Client: A tyrosine sits on a strand of my target, the sporulation protein YqfC from Eubacteriales. How should a minibinder approach it?

The target sequence is: MKNPVKNRKKDVEMLADSIGIPGTSVSLPVLTLIGNKEMYIENIKSIMEYDDTCVKVLTRRGVVYIAGERLDIGYLDEDEISIKGKIIEITFD

My 90-residue starting design is: MAEIREFTERRKGDLIKITVEYKRKNGEWKKLTALYNLKKKKIWLFYGGKSIPLSENTFVELPPGATEEEAIERMKELLEEAIEELEEEE

Folding the sequences together gives this model.
């Protein structure tokens, strides 16, 4: 027979599952590079700047700066972006 | 009014890009760019590379039934509105 005191522990575990479920880790920005010619960034907040030498992307962890040559956007949606061109430097702020 | 040159429309995969150059009062040419995601029906706007907020978000969403032609027209409207706003700030 389960003791009523264990209901309190079970409630905490259920709360942790409802708020601590993978959503926290899923909302972090995810960067995927295909060599130095293409990259994808998932879970972005917005694109801040874009030209042929620089792309700046706002994330939950700050701004990601991408420097390069002949940069262009291959895909853009509210929460993800792909960047094509010659990627030279990626800086996290 | 605003002196405008080059009005380039390019389709690249799932994106349409429209670029306009606008001459500021100080004689400097600046580029505005609109990007449209054909599948998600969202438009972003940039001035000198910097994102311009179009609402509470950085993009405007078109109705699901919007045609490509309607989207291009909306992109041009947004570019023109942005230029008018920039002229007032000069």
């Amino acid at each position: 027979m389960k003791n009523p005191v264990k209901n309190r522990k079970k409630d905490v575990e259920m709360l942790a599952d409802s708020i601590g479920i993978p959503g926290t880790s899923v909302s972090l920005p995810v960067l995927t590079l295909i060599g130095n010619k293409e990259m994808y960034i998932e879970n972005i907040k917005s694109i801040m700047e874009y030209d042929d030498t620089c792309v700046k992307v706002l994330t939950r962890r700050g701004v990601v700066y991408i420097a390069g040559e002949r940069l262009d956007i291959g895909y853009l949606d509210e929460d993800e972006i792909s960047i094509k061109g010659k990627i030279i430097e990626i800086t996290f702020d | 009014m605003a002196e405008i040159r080059e009005f380039t429309e390019r389709r690249k995969g799932d994106l349409i890009k429209i670029t306009v150059e606008y001459k500021r009062k100080n004689g400097e040419w600046k580029k505005l760019t609109a990007l449209y995601n054909l599948k998600k029906k969202k438009i972003w706007l940039f001035y000198g590379g910097k994102s311009i907020p179009l609402s509470e978000n950085t993009f405007v969403e078109l109705p699901p039934g919007a045609t490509e032609e309607e989207a291009i027209e909306r992109m041009k409207e947004l570019l023109e509105e942005a230029i008018e706003e920039l002229e007032e700030e000069e």

Consultant: That is the target's Y50, which the binder meets with K17, L35, F46 and the backbone of G49. Nearby, the target offers hydrophobic I47, M48, I73 and L76, and acidic D72, D77 and E78. All structures and outcomes here are computed, with no experiment behind them. Each round is compared with the incumbent, the best design so far.

Client: What does Y22W do, in the binder's second strand?

Consultant: It is predicted to be damaging. Y22 has no stable target contact, and with tryptophan no reliable complex emerges. Contacts don't explain this, though the larger ring might disturb the binder's fold.

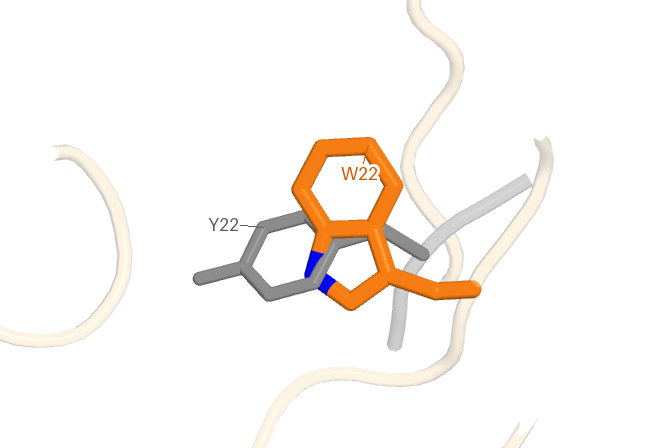
Y22W on the earlier pose, with old side chains gray, new ones orange and target residues blue, though none is near enough to draw here. These views use one predicted model apiece and draw its polar contacts as dashes; the discussion ignores those that don't recur across predictions.

Client: And L54F, in a loop?

Consultant: A predicted gain, and the new incumbent. Leucine made no lasting contact, while phenylalanine grazes the target's L15. The binder repositions: its R10 pairs with the target's D72 and its own L15 meets Y75, although K17 loses its hydrogen bond to Y50. The benefit may be largely indirect.

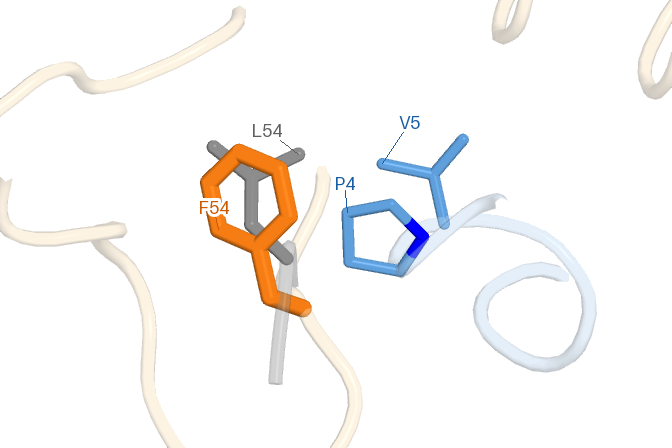
L54F near the target's P4 and V5, with the old binder laid onto the new pose.

Client: What about the loop substitution S51A?

Consultant: It is expected to help, and is kept. Like serine, alanine lies against the target's M48 and shares a backbone hydrogen bond with it. A methyl group may suit that greasy neighbor better than a hydroxyl. Elsewhere, the binder's K12 gains a salt bridge to D72.

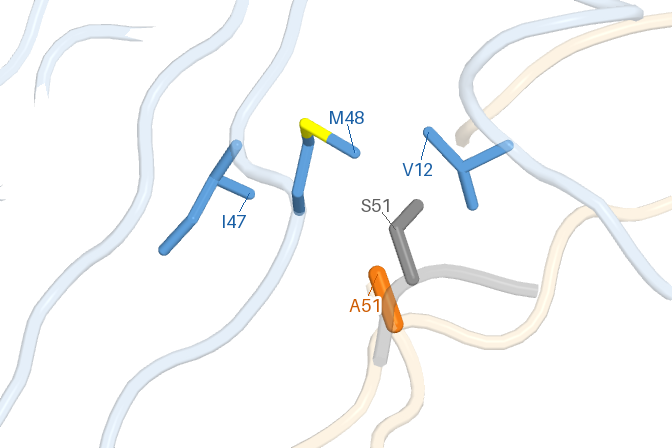
S51A with the target's V12, I47 and M48.

Client: How does K12R/N37I/L45M/L86V fare?

Consultant: A large predicted loss, with no dependable binding geometry. The binder's K12 paired with D72, and N37 hydrogen-bonded to the target's L76 backbone; L45 and L86 had no steady contacts. Isoleucine lacks asparagine's amide, making it a suspect, though these substitutions cannot be separated.

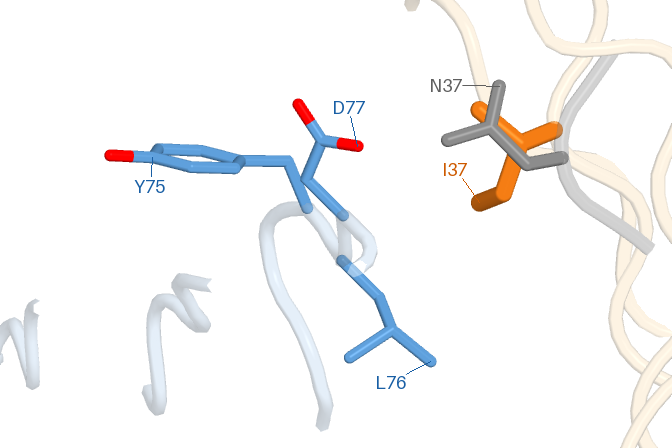
N37I beside the target's Y75, L76 and D77.

Client: Then L15G/F46Y/F54W?

Consultant: This is predicted to be severely damaging, and the placement becomes uncertain. Glycine removes the strand leucine that covered the target's I73, G74 and Y75. Tyrosine adds a hydroxyl where F46 met I47 and Y50, and tryptophan enlarges a marginal loop contact. Any could contribute.

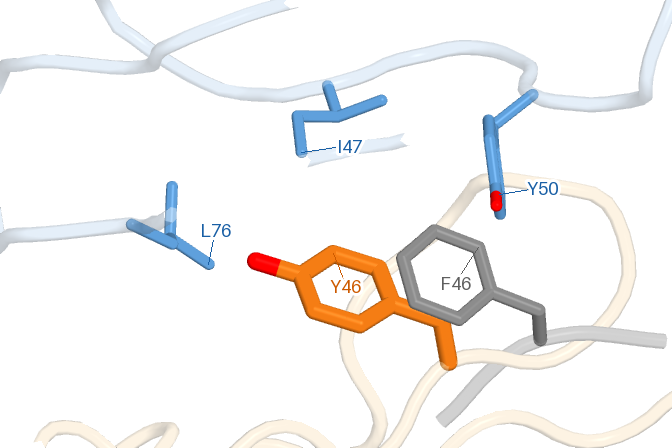
F46Y with the target's I47, Y50 and L76.

Client: What happens with T33I/L35F/T58S?

Consultant: The set is predicted to be advantageous and becomes the incumbent. On the binder's third strand, T33 only brushed the target's Y50, whereas isoleucine rests against it. L35 by now touched just I73; phenylalanine reaches both I73 and Y50. Loop position 58 remains peripheral. As the pose shifts, F46 gains the target's E49 and P53 leaves its V12. Fuller hydrophobic cover of Y50 plausibly helps, but the credit is shared.

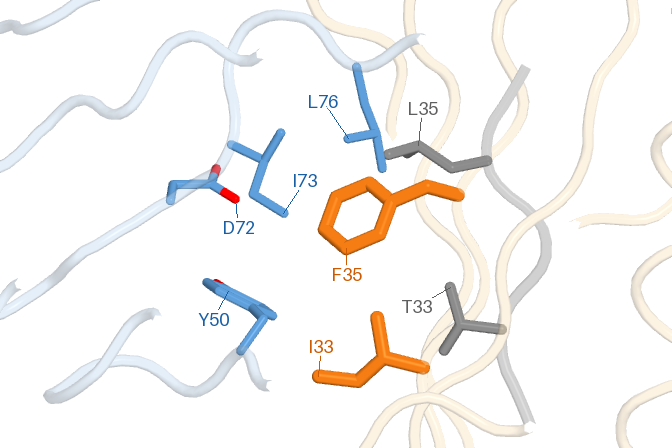
L35F and T33I with the target's Y50, D72, I73 and L76.

Client: And N37Y/K42Y/E56Y?

Consultant: Expect this to hurt badly: the prediction finds no convincing complex. Tyrosines replace the binder's amide link to the L76 backbone and the fourth-strand lysine that bridged D77 and E78. E56 had no regular partner. Neutral rings are probably poor replacements at this polar patch.

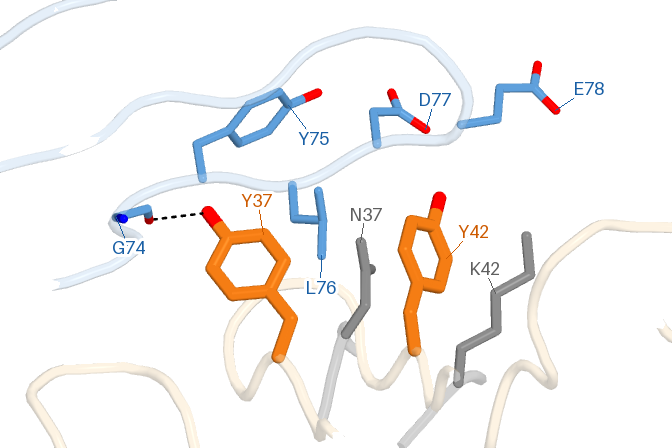
N37Y and K42Y beside the target's G74 through E78.

Client: What of F35L/S55P/E56G/F59Y?

Consultant: A predicted loss. Leucine still touches the target's Y50 and I73, Y59 adds a hydrogen bond to its existing E78 contact, and loop positions 55 and 56 remain unengaged. The pose moves, and the binder's F46 loses E49. The smaller side chain at 35 may fit less snugly, but the cause is unresolved.

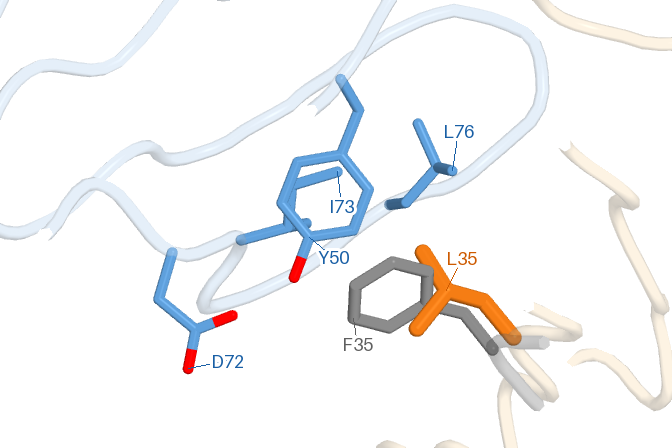
F35L with the target's Y50, D72, I73 and L76.

Client: How about I33T/F35W/W44I/K50T?

Consultant: The predicted damage is large, leaving no trustworthy arrangement. Threonine reduces the hydrophobic surface offered to the target's Y50, tryptophan may crowd Y50 and I73, and isoleucine removes the broad ring that lay over L76 and D77. The binder's K50 only skimmed M48 and E49. Several packing changes may add up.

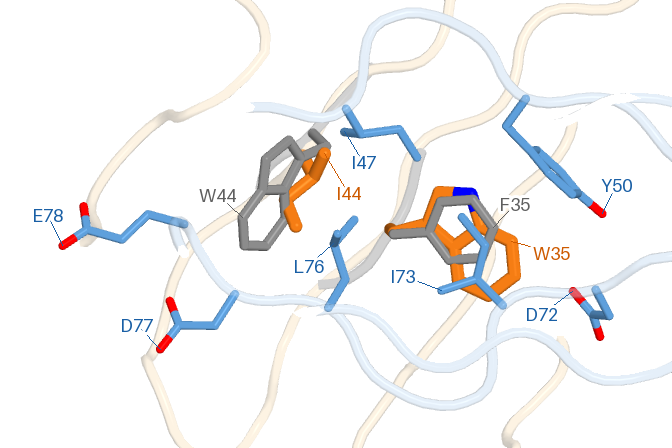
F35W and W44I on the earlier pose, near target residues including Y50, I73 and L76.

Client: And F54R/F59Q/R74K?

Consultant: This is expected to hurt. In the binder's loops, arginine drops F54's light touch on the target's V5, and glutamine only grazes E78, where F59 sat firmly. Helix position 74 has no steady contact either way. The binder's K40 and K42 also lose their salt bridges to D77, so the loop rings may help hold that end in place.

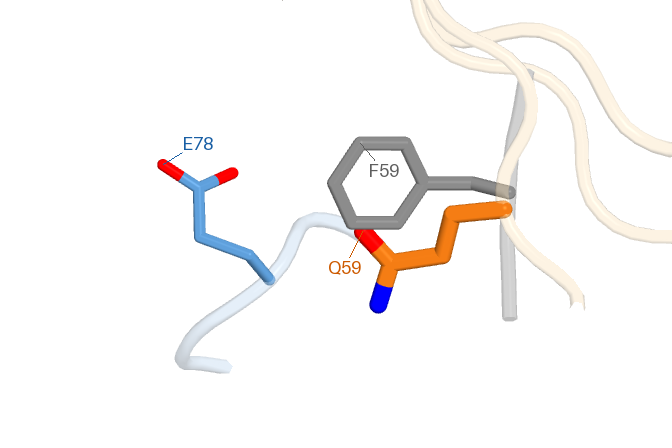
F59Q beside the target's E78.

Client: What does K12R/S55P/V60K/E85D bring?

Consultant: A predicted gain, so all are carried forward. On the binder's first strand, arginine keeps the salt bridge to D72 and also lies along the target's K84, despite their like charges. The others make no stable target contacts. Arginine's longer reach may help, though it isn't isolated. Its success in this company suggests it was not by itself behind the fourth round's loss.

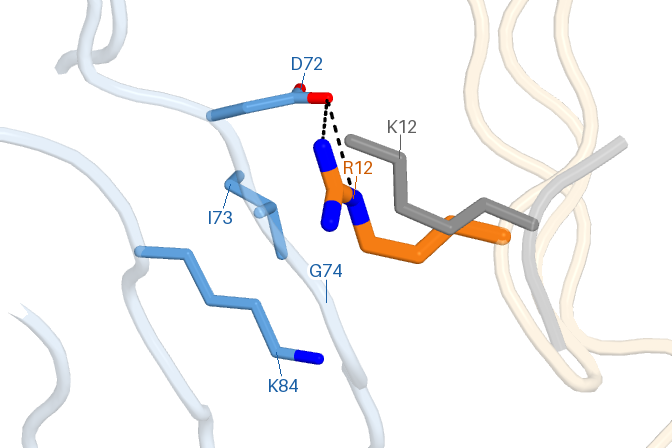
K12R with the target's D72, I73, G74 and K84.

Client: And K42E alone?

Consultant: It is predicted to be highly damaging, with no credible docking. The binder's lysine formed salt bridges with the target's D77 and E78. Glutamate puts a negative charge beside those acids, most likely turning attraction into repulsion.

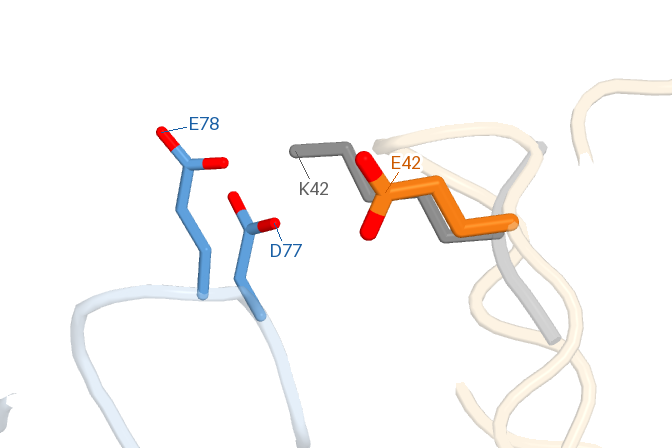
K42E on the earlier pose, facing the target's D77 and E78.

Client: What about F59Y/D85E/E87S?

Consultant: It is predicted to be tolerated, with no real change, so the incumbent stays. Tyrosine keeps the ring against the target's E78 and adds a hydrogen bond, while the helix substitutions make no lasting contact. Either ring appears workable at 59.

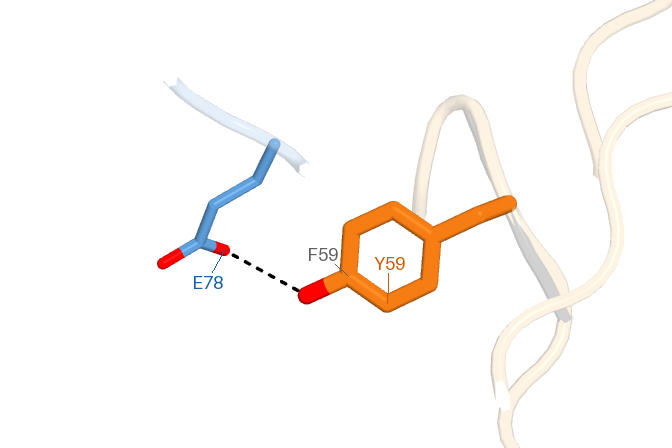
F59Y by the target's E78, with the old binder laid onto the new pose.

Client: Then L15N/N37A/G49D?

Consultant: A heavy predicted loss, without a well-defined complex. The binder's L15 spanned the target's I73 through L76, a stretch probably ill suited to polar asparagine. Alanine cannot supply N37's side-chain bond to L76. Aspartate may strain the loop where G49 bonded backbone to backbone with Y50.

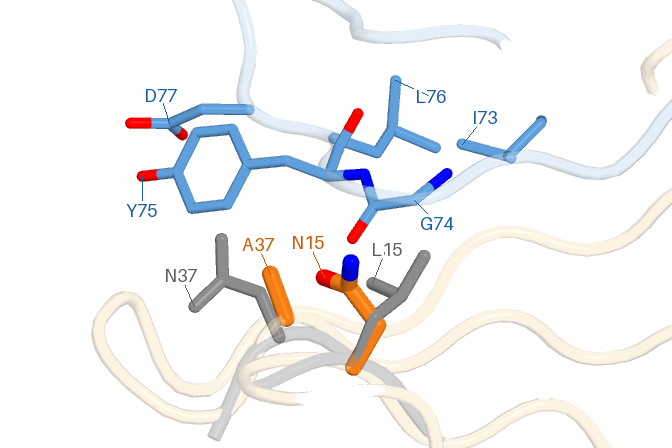
L15N and N37A on the earlier pose, along the target's I73 through D77.

Client: How does F35L/N37D/K42D/G49S compare?

Consultant: It is expected to hurt greatly, and no secure placement remains. Aspartates replace the binder's hydrogen-bond donor to L76 and its positive partner for D77 and E78, echoing K42E. Leucine shrinks the cover over Y50 and I73, and serine displaces the loop glycine. Charge repulsion is a likely contributor.

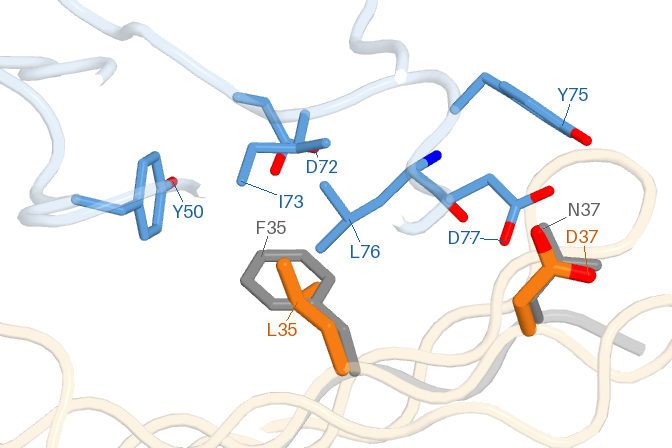
F35L and N37D on the earlier pose, near target residues including Y50, I73, L76 and D77.

Client: And K17P/K40R/G49K/A51H?

Consultant: Severe damage is predicted, with the docking unresolved. The binder's K17 lay against Y50, hydrogen-bonded to it and paired with D72; proline offers neither polar interaction and tends to break strands. Arginine retains the charge that K40 presented to D77. Lysine and histidine may crowd the loop whose backbone bonded to Y50 and M48.

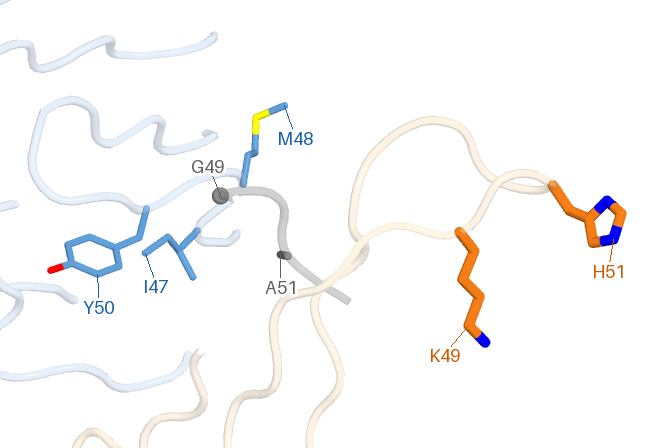
A51H and G49K on the earlier pose, with the target's I47, M48 and Y50.

Client: What about F35Q/K50E/F59Q?

Consultant: The predicted loss is large, and the binder finds no clear seat. Glutamines replace the rings that met the target's Y50, I73 and E78. The binder's K50 rested on the target's E49, so glutamate there sets acid beside acid. Lost packing and repulsion could both matter.

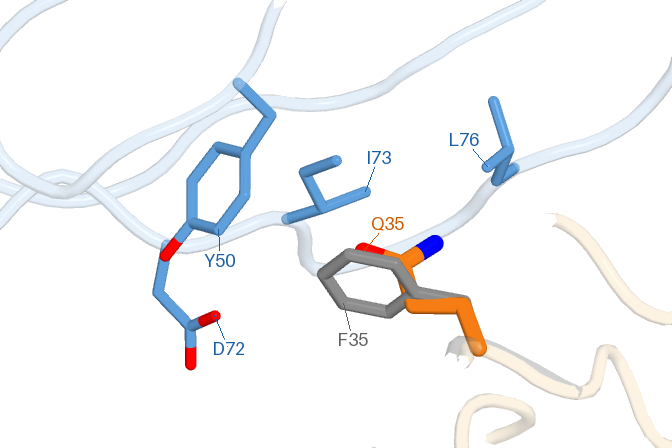
F35Q on the earlier pose, with the target's Y50, D72, I73 and L76.

Client: Which design is best overall?

Consultant: The one from the eleventh round, carrying K12R/T33I/L35F/S51A/L54F/S55P/T58S/V60K/E85D. It is predicted to be far better than the start, with a confidently modelled interface.

Its sequence is: MAEIREFTERRRGDLIKITVEYKRKNGEWKKLIAFYNLKKKKIWLFYGGKAIPFPENSFKELPPGATEEEAIERMKELLEEAIEDLEEEE

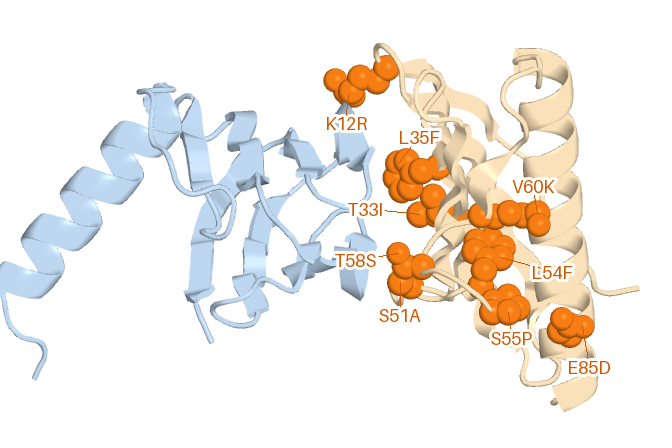
The final complex, with the target pale blue, the binder pale orange and side chains that differ from the start as orange spheres.

Client: So what does this target want from a binder?

Consultant: The predictions favor hydrophobic cover ringed by positive charge. The binder's I33, F35 and F46 gather around the target's Y50, L15 follows I73 through L76, W44 covers L76 and D77, and a ring at 59 meets E78. Basic residues at 12 and 17 face D72, and those at 40 and 42 face the D77 and E78 patch. N37's amide and a compact loop with G49 and A51 secure the target's backbone. Phenylalanine at 54 helps too, perhaps indirectly.

The predictions argue most directly against an acid at 42, and also against tryptophan at 22. They disfavor replacing N37, putting polar side chains at 15 or 35, and enlarging 49, although those substitutions appear only in combinations.